# Side-chain requirements of a minibinder for pyridoxal phosphate homeostasis protein

A surface that mixes hydrocarbon with charge poses a chemical problem: a binder must cover the nonpolar groups without depriving their polar neighbors of hydrogen bonds. The site considered here, on pyridoxal phosphate homeostasis protein, is of this kind, with helices bearing proline, leucine and lysine beside an acidic loop.

Target sequence: MTDTLERLETVRNRIAAAEREAKRAAGSVTLVAVSKTFDAGAIRPALEAGQRVFGENRVQEAQGKWPALREEFLDTELHLIGPLQSNKAKEAVALFDVIESVDREKIAAELAKEMRKQGKSPRLYIQVNTGSEPQKAGVEPKETVAFVARCREVHGIEVEGLMCIPPADENPGPHFALLEKLARQAGVEKLSMGMSADYELAIAFGATCVRVGSAIFGSR

Starting binder sequence: QFTLAEQKQLKELLMMYVTIALLQAEDNKNDKEISKIYKQYYKDGEKLYKEFNKMLKEQEKEQ

Modelled complex:
Amino acid sequence: MTDTLERLETVRNRIAAAEREAKRAAGSVTLVAVSKTFDAGAIRPALEAGQRVFGENRVQEAQGKWPALREEFLDTELHLIGPLQSNKAKEAVALFDVIESVDREKIAAELAKEMRKQGKSPRLYIQVNTGSEPQKAGVEPKETVAFVARCREVHGIEVEGLMCIPPADENPGPHFALLEKLARQAGVEKLSMGMSADYELAIAFGATCVRVGSAIFGSR
Amino acid sequence: QFTLAEQKQLKELLMMYVTIALLQAEDNKNDKEISKIYKQYYKDGEKLYKEFNKMLKEQEKEQ
């Protein structure tokens, strides 16, 4: 628990160094502290240290811990970074400020419906399956630009950026480059890519948001 | 035999090659024959990068 503050500062310093190395403006990269599997007590030291942006994989887990934390720590920003089932769209729109895992028409349609119904506008990222891995979440690279356009034109929702989780057994650099290229082609500016093992490389490839868990909270 | 500095440079060249291959496969997605060629370059390059990176990490442990 006391090590969380030290780990967070280490991650922040490495992000700042990666920004300088890549000749990026200071503070241009948002750190999403991935708090999945950690309870409110484990998360609190990061909140007390001023961290306000957090990521969760599961809607129900987040519902169990974040409403109370958000009453105490105002101005938190919650990202859903894991798979979203269409029957959880209502709860996701109610709780999350950012949803990074939009990857199919049914989810886009359900989110648009709930956003209108609830009067809420979470920011949305399209998840891209940059490795074209069978049975993995994400839009195929070749379909990504058209899918972004359909989100805007058919479903009436804005797309803020793209997200990827590269194949675990491959060099992530090529996948970061592909995501950046697809974002330029789709006319979106934000890139959520890079995790505990490779966020410095992701920053070099243009990441605007990195998702770091174990380097902050430790392993289970 | 390459120096450590030359080995690091070769690793970066392999990363550039693998990246270009992946981007070229995507750029040529509407030409099945060309896309297949670049996908194969990517696959072979990724395997080579993985082996080279493993070799460098083992060498660093011995140093």
């Amino acid at each position: 628990m006391t090590d969380t503050l030290e780990r967070l500062e280490t991650v922040r310093n490495r992000i700042a160094a990666a920004e300088r190395e890549a000749k990026r403006a200071a503070g241009s990269v948002t750190l999403v502290a991935v708090s999945k599997t950690f309870d409110a007590g484990a998360i609190r030291p990061a909140l007390e240290a001023g961290q306000r942006v957090f990521g969760e994989n599961r809607v129900q887990e987040a519902q169990g811990k974040w409403p109370a934390l958000r009453e105490e720590f105002l101005d938190t920003e919650l990202h859903l970074i894991g798979p979203l089932q269409s029957n959880k769209a209502k709860e996701a729109v109610a709780l999350f400020d950012v949803i990074e895992s939009v990857d199919r028409e049914k989810i886009a349609a359900e989110l648009a419906k709930e956003m209108r119904k609830q009067g809420k506008s979470p920011r949305l990222y399209i998840q891209v399956n940059t490795g074209s891995e069978p049975q993995k979440a994400g839009v195929e690279p070749k379909e990504t630009v058209a899918f972004v356009a359909r989100c805007r034109e058919v479903h009436g929702i804005e797309v803020e950026g793209l997200m990827c989780i590269p194949p675990a057994d491959e060099n992530p650099g090529p996948h970061f480059a592909l995501l950046e290229k697809l974002a330029r082609q789709a006319g979106v500016e934000k890139l959520s890519m890079g995790m505990s093992a490779d966020y410095e490389l992701a920053i070099a490839f243009g990441a605007t948001c990195v998702r770091v868990g174990s380097a902050i909270f430790g392993s289970r | 035999q390459f120096t450590l500095a030359e080995q690091k440079q070769l690793k970066e060249l392999l990363m550039m090659y693998v990246t270009i291959a992946l981007l070229q496969a995507e750029d040529n997605k509407n030409d099945k024959e060309i896309s297949k060629i670049y996908k194969q370059y990517y696959k072979d390059g990724e395997k080579l990068y993985k082996e080279f990176n493993k070799m460098l990490k083992e060498q660093e442990k011995e140093q």

The binder has 63 residues, so all higher residue numbers belong to the target. Its first helix initially lies across target P174, L178 and L201, while its second meets the loop formed by D169, E170 and N171. All structures and outcomes described here are computed predictions, and none has been checked by experiment.

## 1. M15S

The change M15S, in the binder's first helix, is predicted to impair binding relative to the starting design. Methionine rests against target L201, whereas serine hydrogen bonds to N171. The binder shifts: M16 takes over the L201 contact, V18 leaves P174, L22 leaves H175 and L178, and E12 approaches the like charge of target E200. The new hydrogen bond apparently cannot compensate for the disturbed packing.

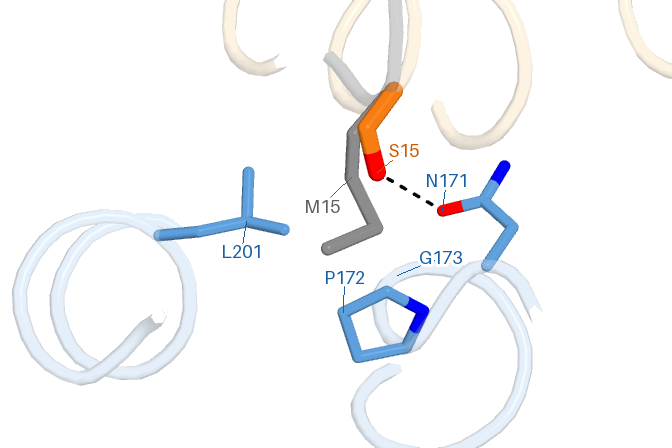
M15S near target N171 and L201, with the old binder overlaid on the new pose (old side chain gray, new orange, target residues blue). Dashes in these pictures mark polar contacts in a single prediction; the text counts only contacts that most of the models share.

## 2. E26Y

E26Y, farther along the first helix, ranks better and becomes the running best. Glutamate touches target P141 and L178. Tyrosine keeps both, extends to K142, K181, L182 and Q185, and hydrogen bonds to Q185, while binder L23 gains contact with K181. The ring probably suits the hydrocarbon of these proline, leucine and lysine side chains, with its hydroxyl finding a polar partner.

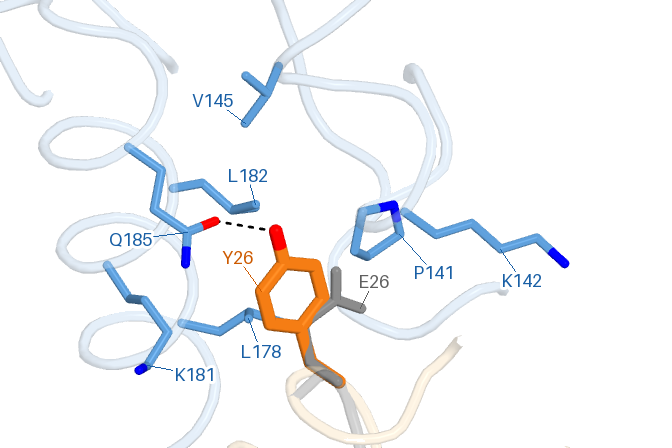
E26Y among target P141, K142, L178, K181, L182 and Q185.

## 3. Y26Q

The calculation strongly disfavors Y26Q, so tyrosine stays. Glutamine hydrogen bonds to the backbone of target P141 and K142 and still meets L178 and L182, but gives up K181 and Q185. Binder M15 also picks up F205. The result suggests that a flexible polar chain replaces the broad ring and its hydroxyl poorly, even when it forms hydrogen bonds of its own.

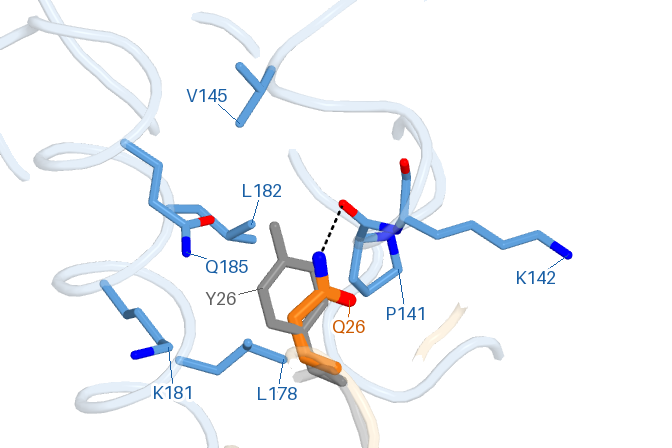
Y26Q with target P141, K142, L178, K181, L182 and Q185.

## 4. V18E

For V18E, in the first helix, the predicted effect is positive, and the change joins E26Y in the running best. Valine's nonpolar contact with target P174 gives way to a hydrogen bond from glutamate to N171. Elsewhere, binder M15 reaches F205 and K50 forms a salt bridge with D169, although E46 now lies near the similarly charged E170. A carboxylate accepts hydrogen bonds well from an asparagine amide, which plausibly contributes to the gain.

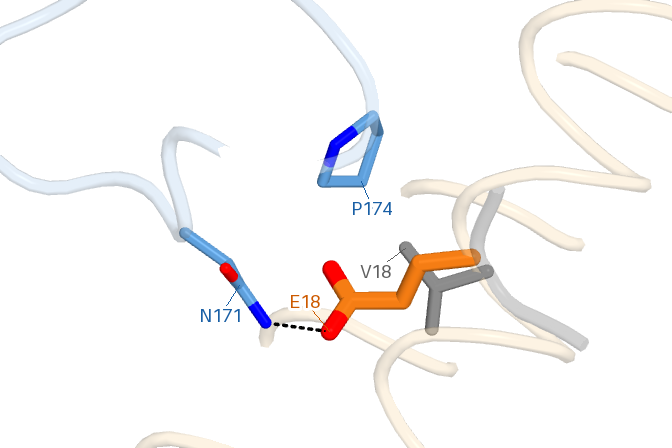
V18E beside target N171 and P174.

## 5. E18Y

The E18Y mutant ranks far worse than the running best. Tyrosine restores contact with target P174 but sacrifices the hydrogen bond to N171. Binder Y42 also loses its P174 contact and its hydrogen bonds to E170 and H175, bonding to the N171 backbone instead. A bulky ring at position 18 therefore seems to disturb the second helix's interactions as well.

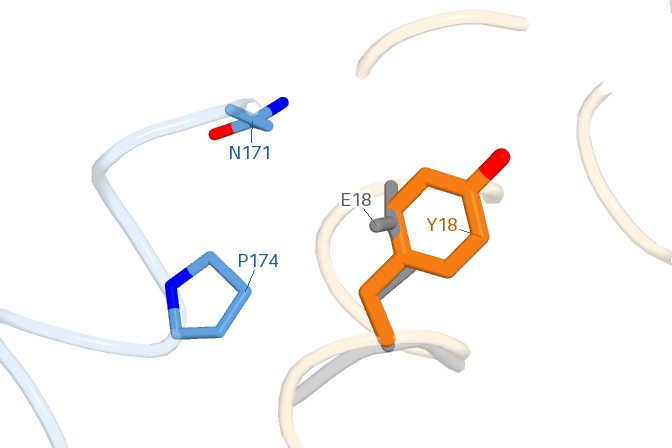
E18Y with target N171 and P174.

## 6. Q9L

Q9L, early in the first helix, leaves predicted binding essentially unchanged and is not carried forward. Neither glutamine nor leucine makes lasting contact with the target, so the added hydrophobicity presumably has nothing to act on.

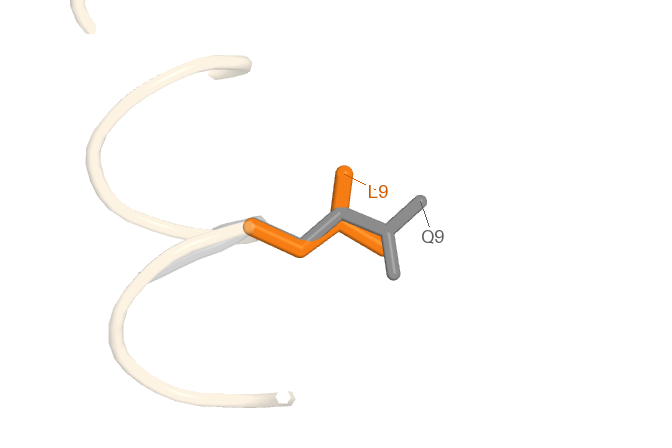
Q9L, with no target residue near enough to be drawn.

## 7. T19V

The calculation is indifferent to T19V, and the running best keeps threonine. This first-helix residue lies against target P174, and valine adds A177 and F205, while binder Y42 stops packing against E170. The gain and loss may offset each other, or the similarly shaped side chains may simply serve equally well.

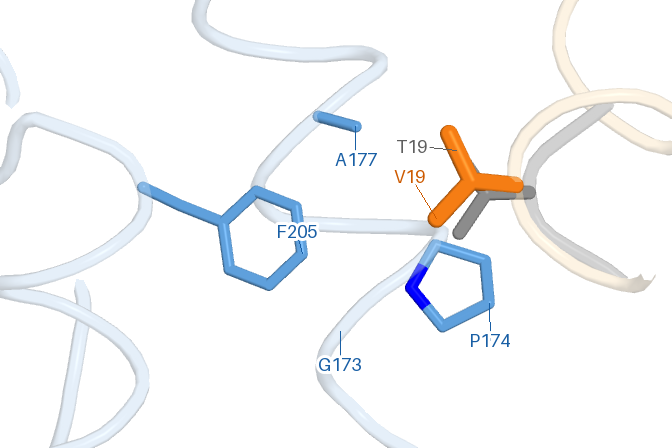
T19V among target G173, P174, A177 and F205.

## 8. L23F

Enlarging a first-helix leucine through L23F is predicted to impair binding. Phenylalanine retains leucine's contacts with target A177 and L178 and adds K181. However, binder M15 and E18 both exchange N171 for P174, which breaks the E18 hydrogen bond. Accommodating the ring may thus carry a cost elsewhere along the helix.

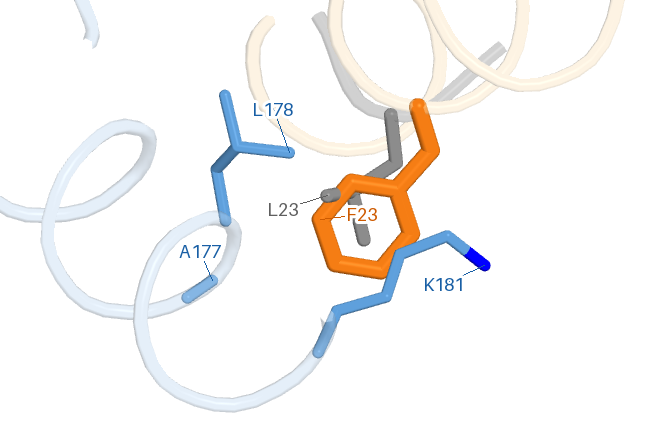
L23F beside target A177, L178 and K181.

## 9. E18R

The charge reversal E18R has a strongly negative predicted effect. Where glutamate hydrogen bonds to target N171, arginine only grazes N171 and P174. Although the nearby loop is acidic, this position appears to need a well-placed hydrogen bond acceptor more than a positive charge.

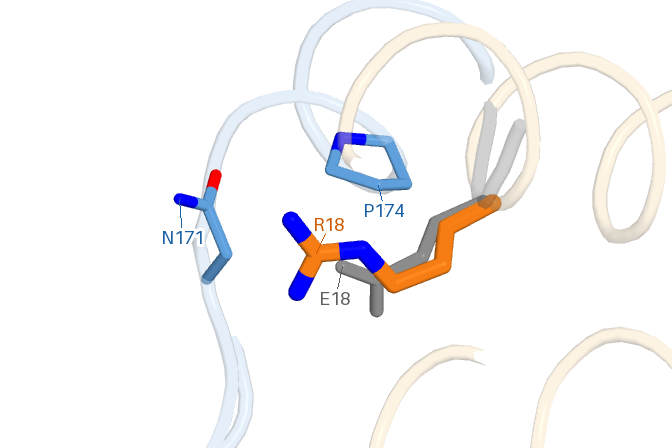
E18R near target N171 and P174.

## 10. K50R

K50R, in the second helix, ranks level with the running best and is not adopted. Lysine forms a salt bridge with target D169, whereas arginine finds no stable partner. The bridge may contribute little, as is common for ion pairs that compete with water.

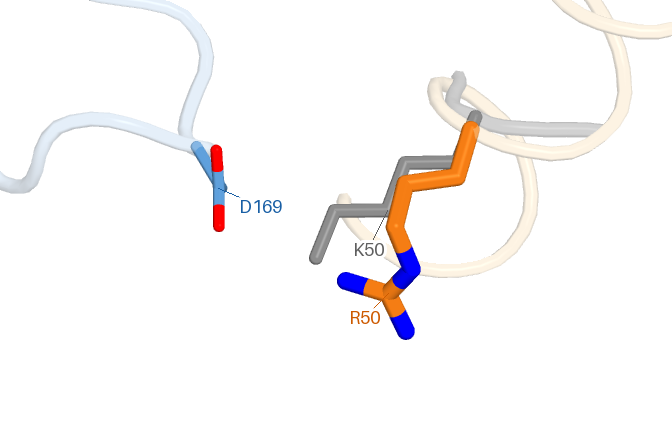
K50R with target D169.

## 11. Y49W

Y49W, also in the second helix, is heavily disfavored by the calculation. Tyrosine lies against target N171, but tryptophan makes no persistent contact. Binder Y42 loses its P174 contact and its hydrogen bond to E170. Meanwhile, binder Y26 and D31 meet K142 in place of K29, and S35 bonds to the G131 backbone. These scattered differences suggest that the larger ring fits poorly and alters how the binder sits.

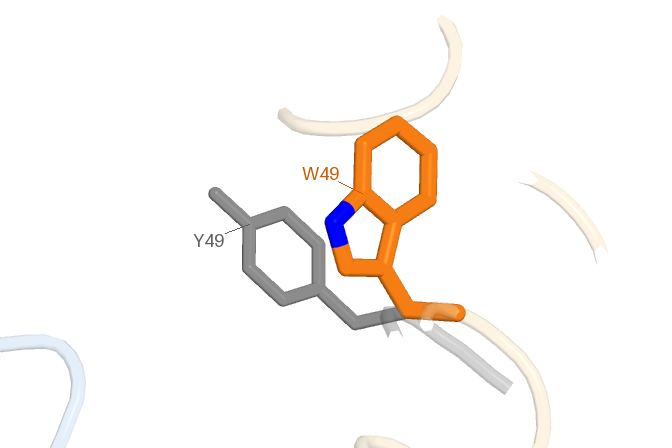
Y49W, with the old binder overlaid on the new pose and no target residue close enough to draw.

## 12. L23N

With L23N, the design ranks worse. Asparagine keeps target L178 but trades A177 for K181, while binder E18 gains contact with P174 and Y26 with K142. A polar amide is probably a poorer match than leucine for this alanine and leucine surface. Taken with L23F, the result points to a preference for a medium-sized aliphatic group.

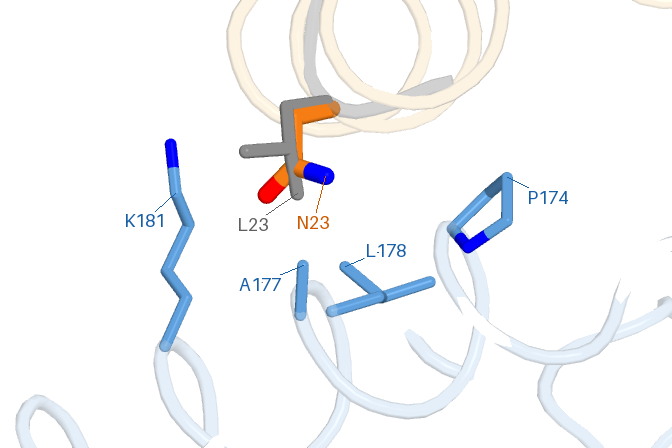
L23N among target P174, A177, L178 and K181.

## 13. L22M

The predicted effect of L22M, in the first helix, is neutral, so leucine remains. Both side chains sit against target P174, H175 and L178, consistent with a patch that accepts either of these similarly sized hydrophobic residues.

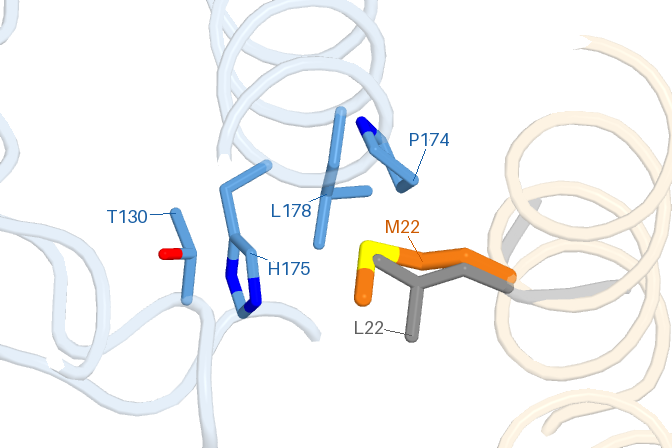
L22M with target T130, P174, H175 and L178.

## 14. M15P

M15P is predicted to impair binding severely. In the running best, methionine touches target N171, G173, L201 and F205. The mutant cannot be placed reliably on the target, so its contacts are unknown. Proline lacks a backbone amide hydrogen and may distort the first helix, besides removing a long nonpolar side chain.

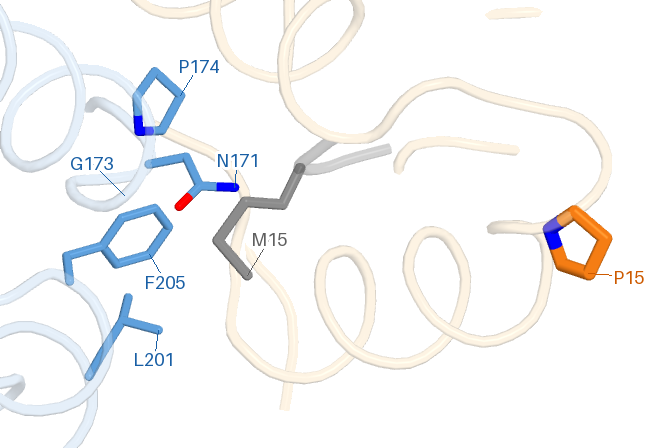
M15P overlaid on the earlier design's pose, near target N171, G173, L201 and F205.

## 15. M15H

The calculation ranks M15H far worse than the running best. Histidine preserves the contacts with target N171, G173 and F205 but, like serine, misses L201. Its rigid, polar ring probably cannot fit this largely hydrophobic patch as flexible methionine does.

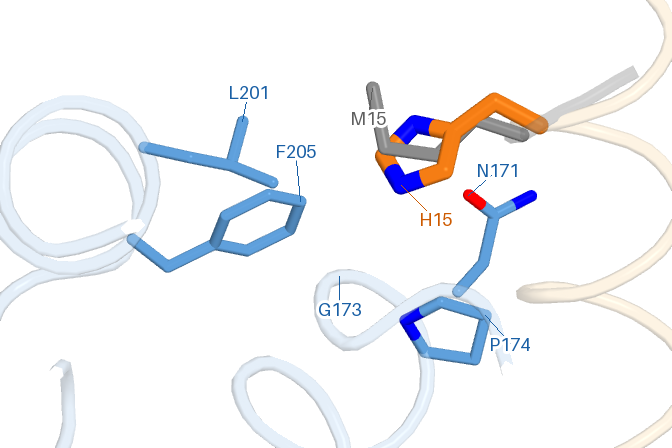
M15H among target N171, G173, L201 and F205.

## What the target asks of a binder

The best design overall combines E26Y and V18E. It ranks far better than the starting design, and its interface is predicted with confidence.

Final binder sequence: QFTLAEQKQLKELLMMYETIALLQAYDNKNDKEISKIYKQYYKDGEKLYKEFNKMLKEQEKEQ

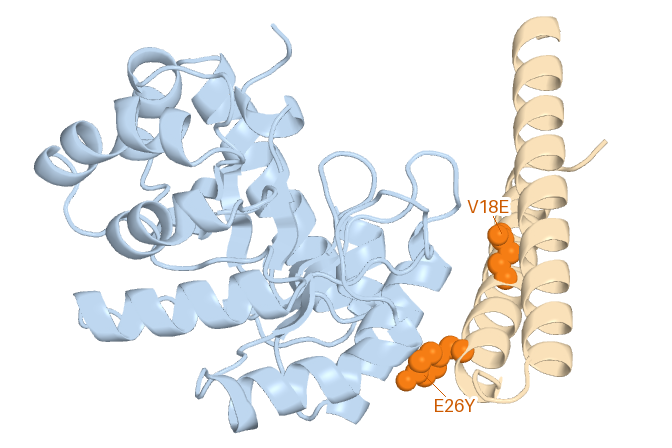
The final complex, with the target pale blue, the binder pale orange and the changed side chains E18 and Y26 as orange spheres.

The predictions favor a first helix that presents nonpolar side chains alongside well-placed hydrogen bonding groups. They prefer methionine at binder position 15 against target L201 and F205, glutamate at 18 bonded to N171, leucine at 23 against A177 and L178, and tyrosine at 26 reaching from P141 to Q185. Position 22 accepts leucine or methionine, and position 19 threonine or valine.

On the second helix, tyrosine is preferred to tryptophan at 49, while the K50 salt bridge appears dispensable. Binder Y42, which hydrogen bonds to target E170 and H175, seems worth preserving, although no mutant tests it directly.

The calculation disfavors serine, histidine or proline at 15, tyrosine or arginine at 18, phenylalanine or asparagine at 23, and glutamate or glutamine at 26. More generally, it suggests caution with any new contact that comes at the expense of neighboring interactions.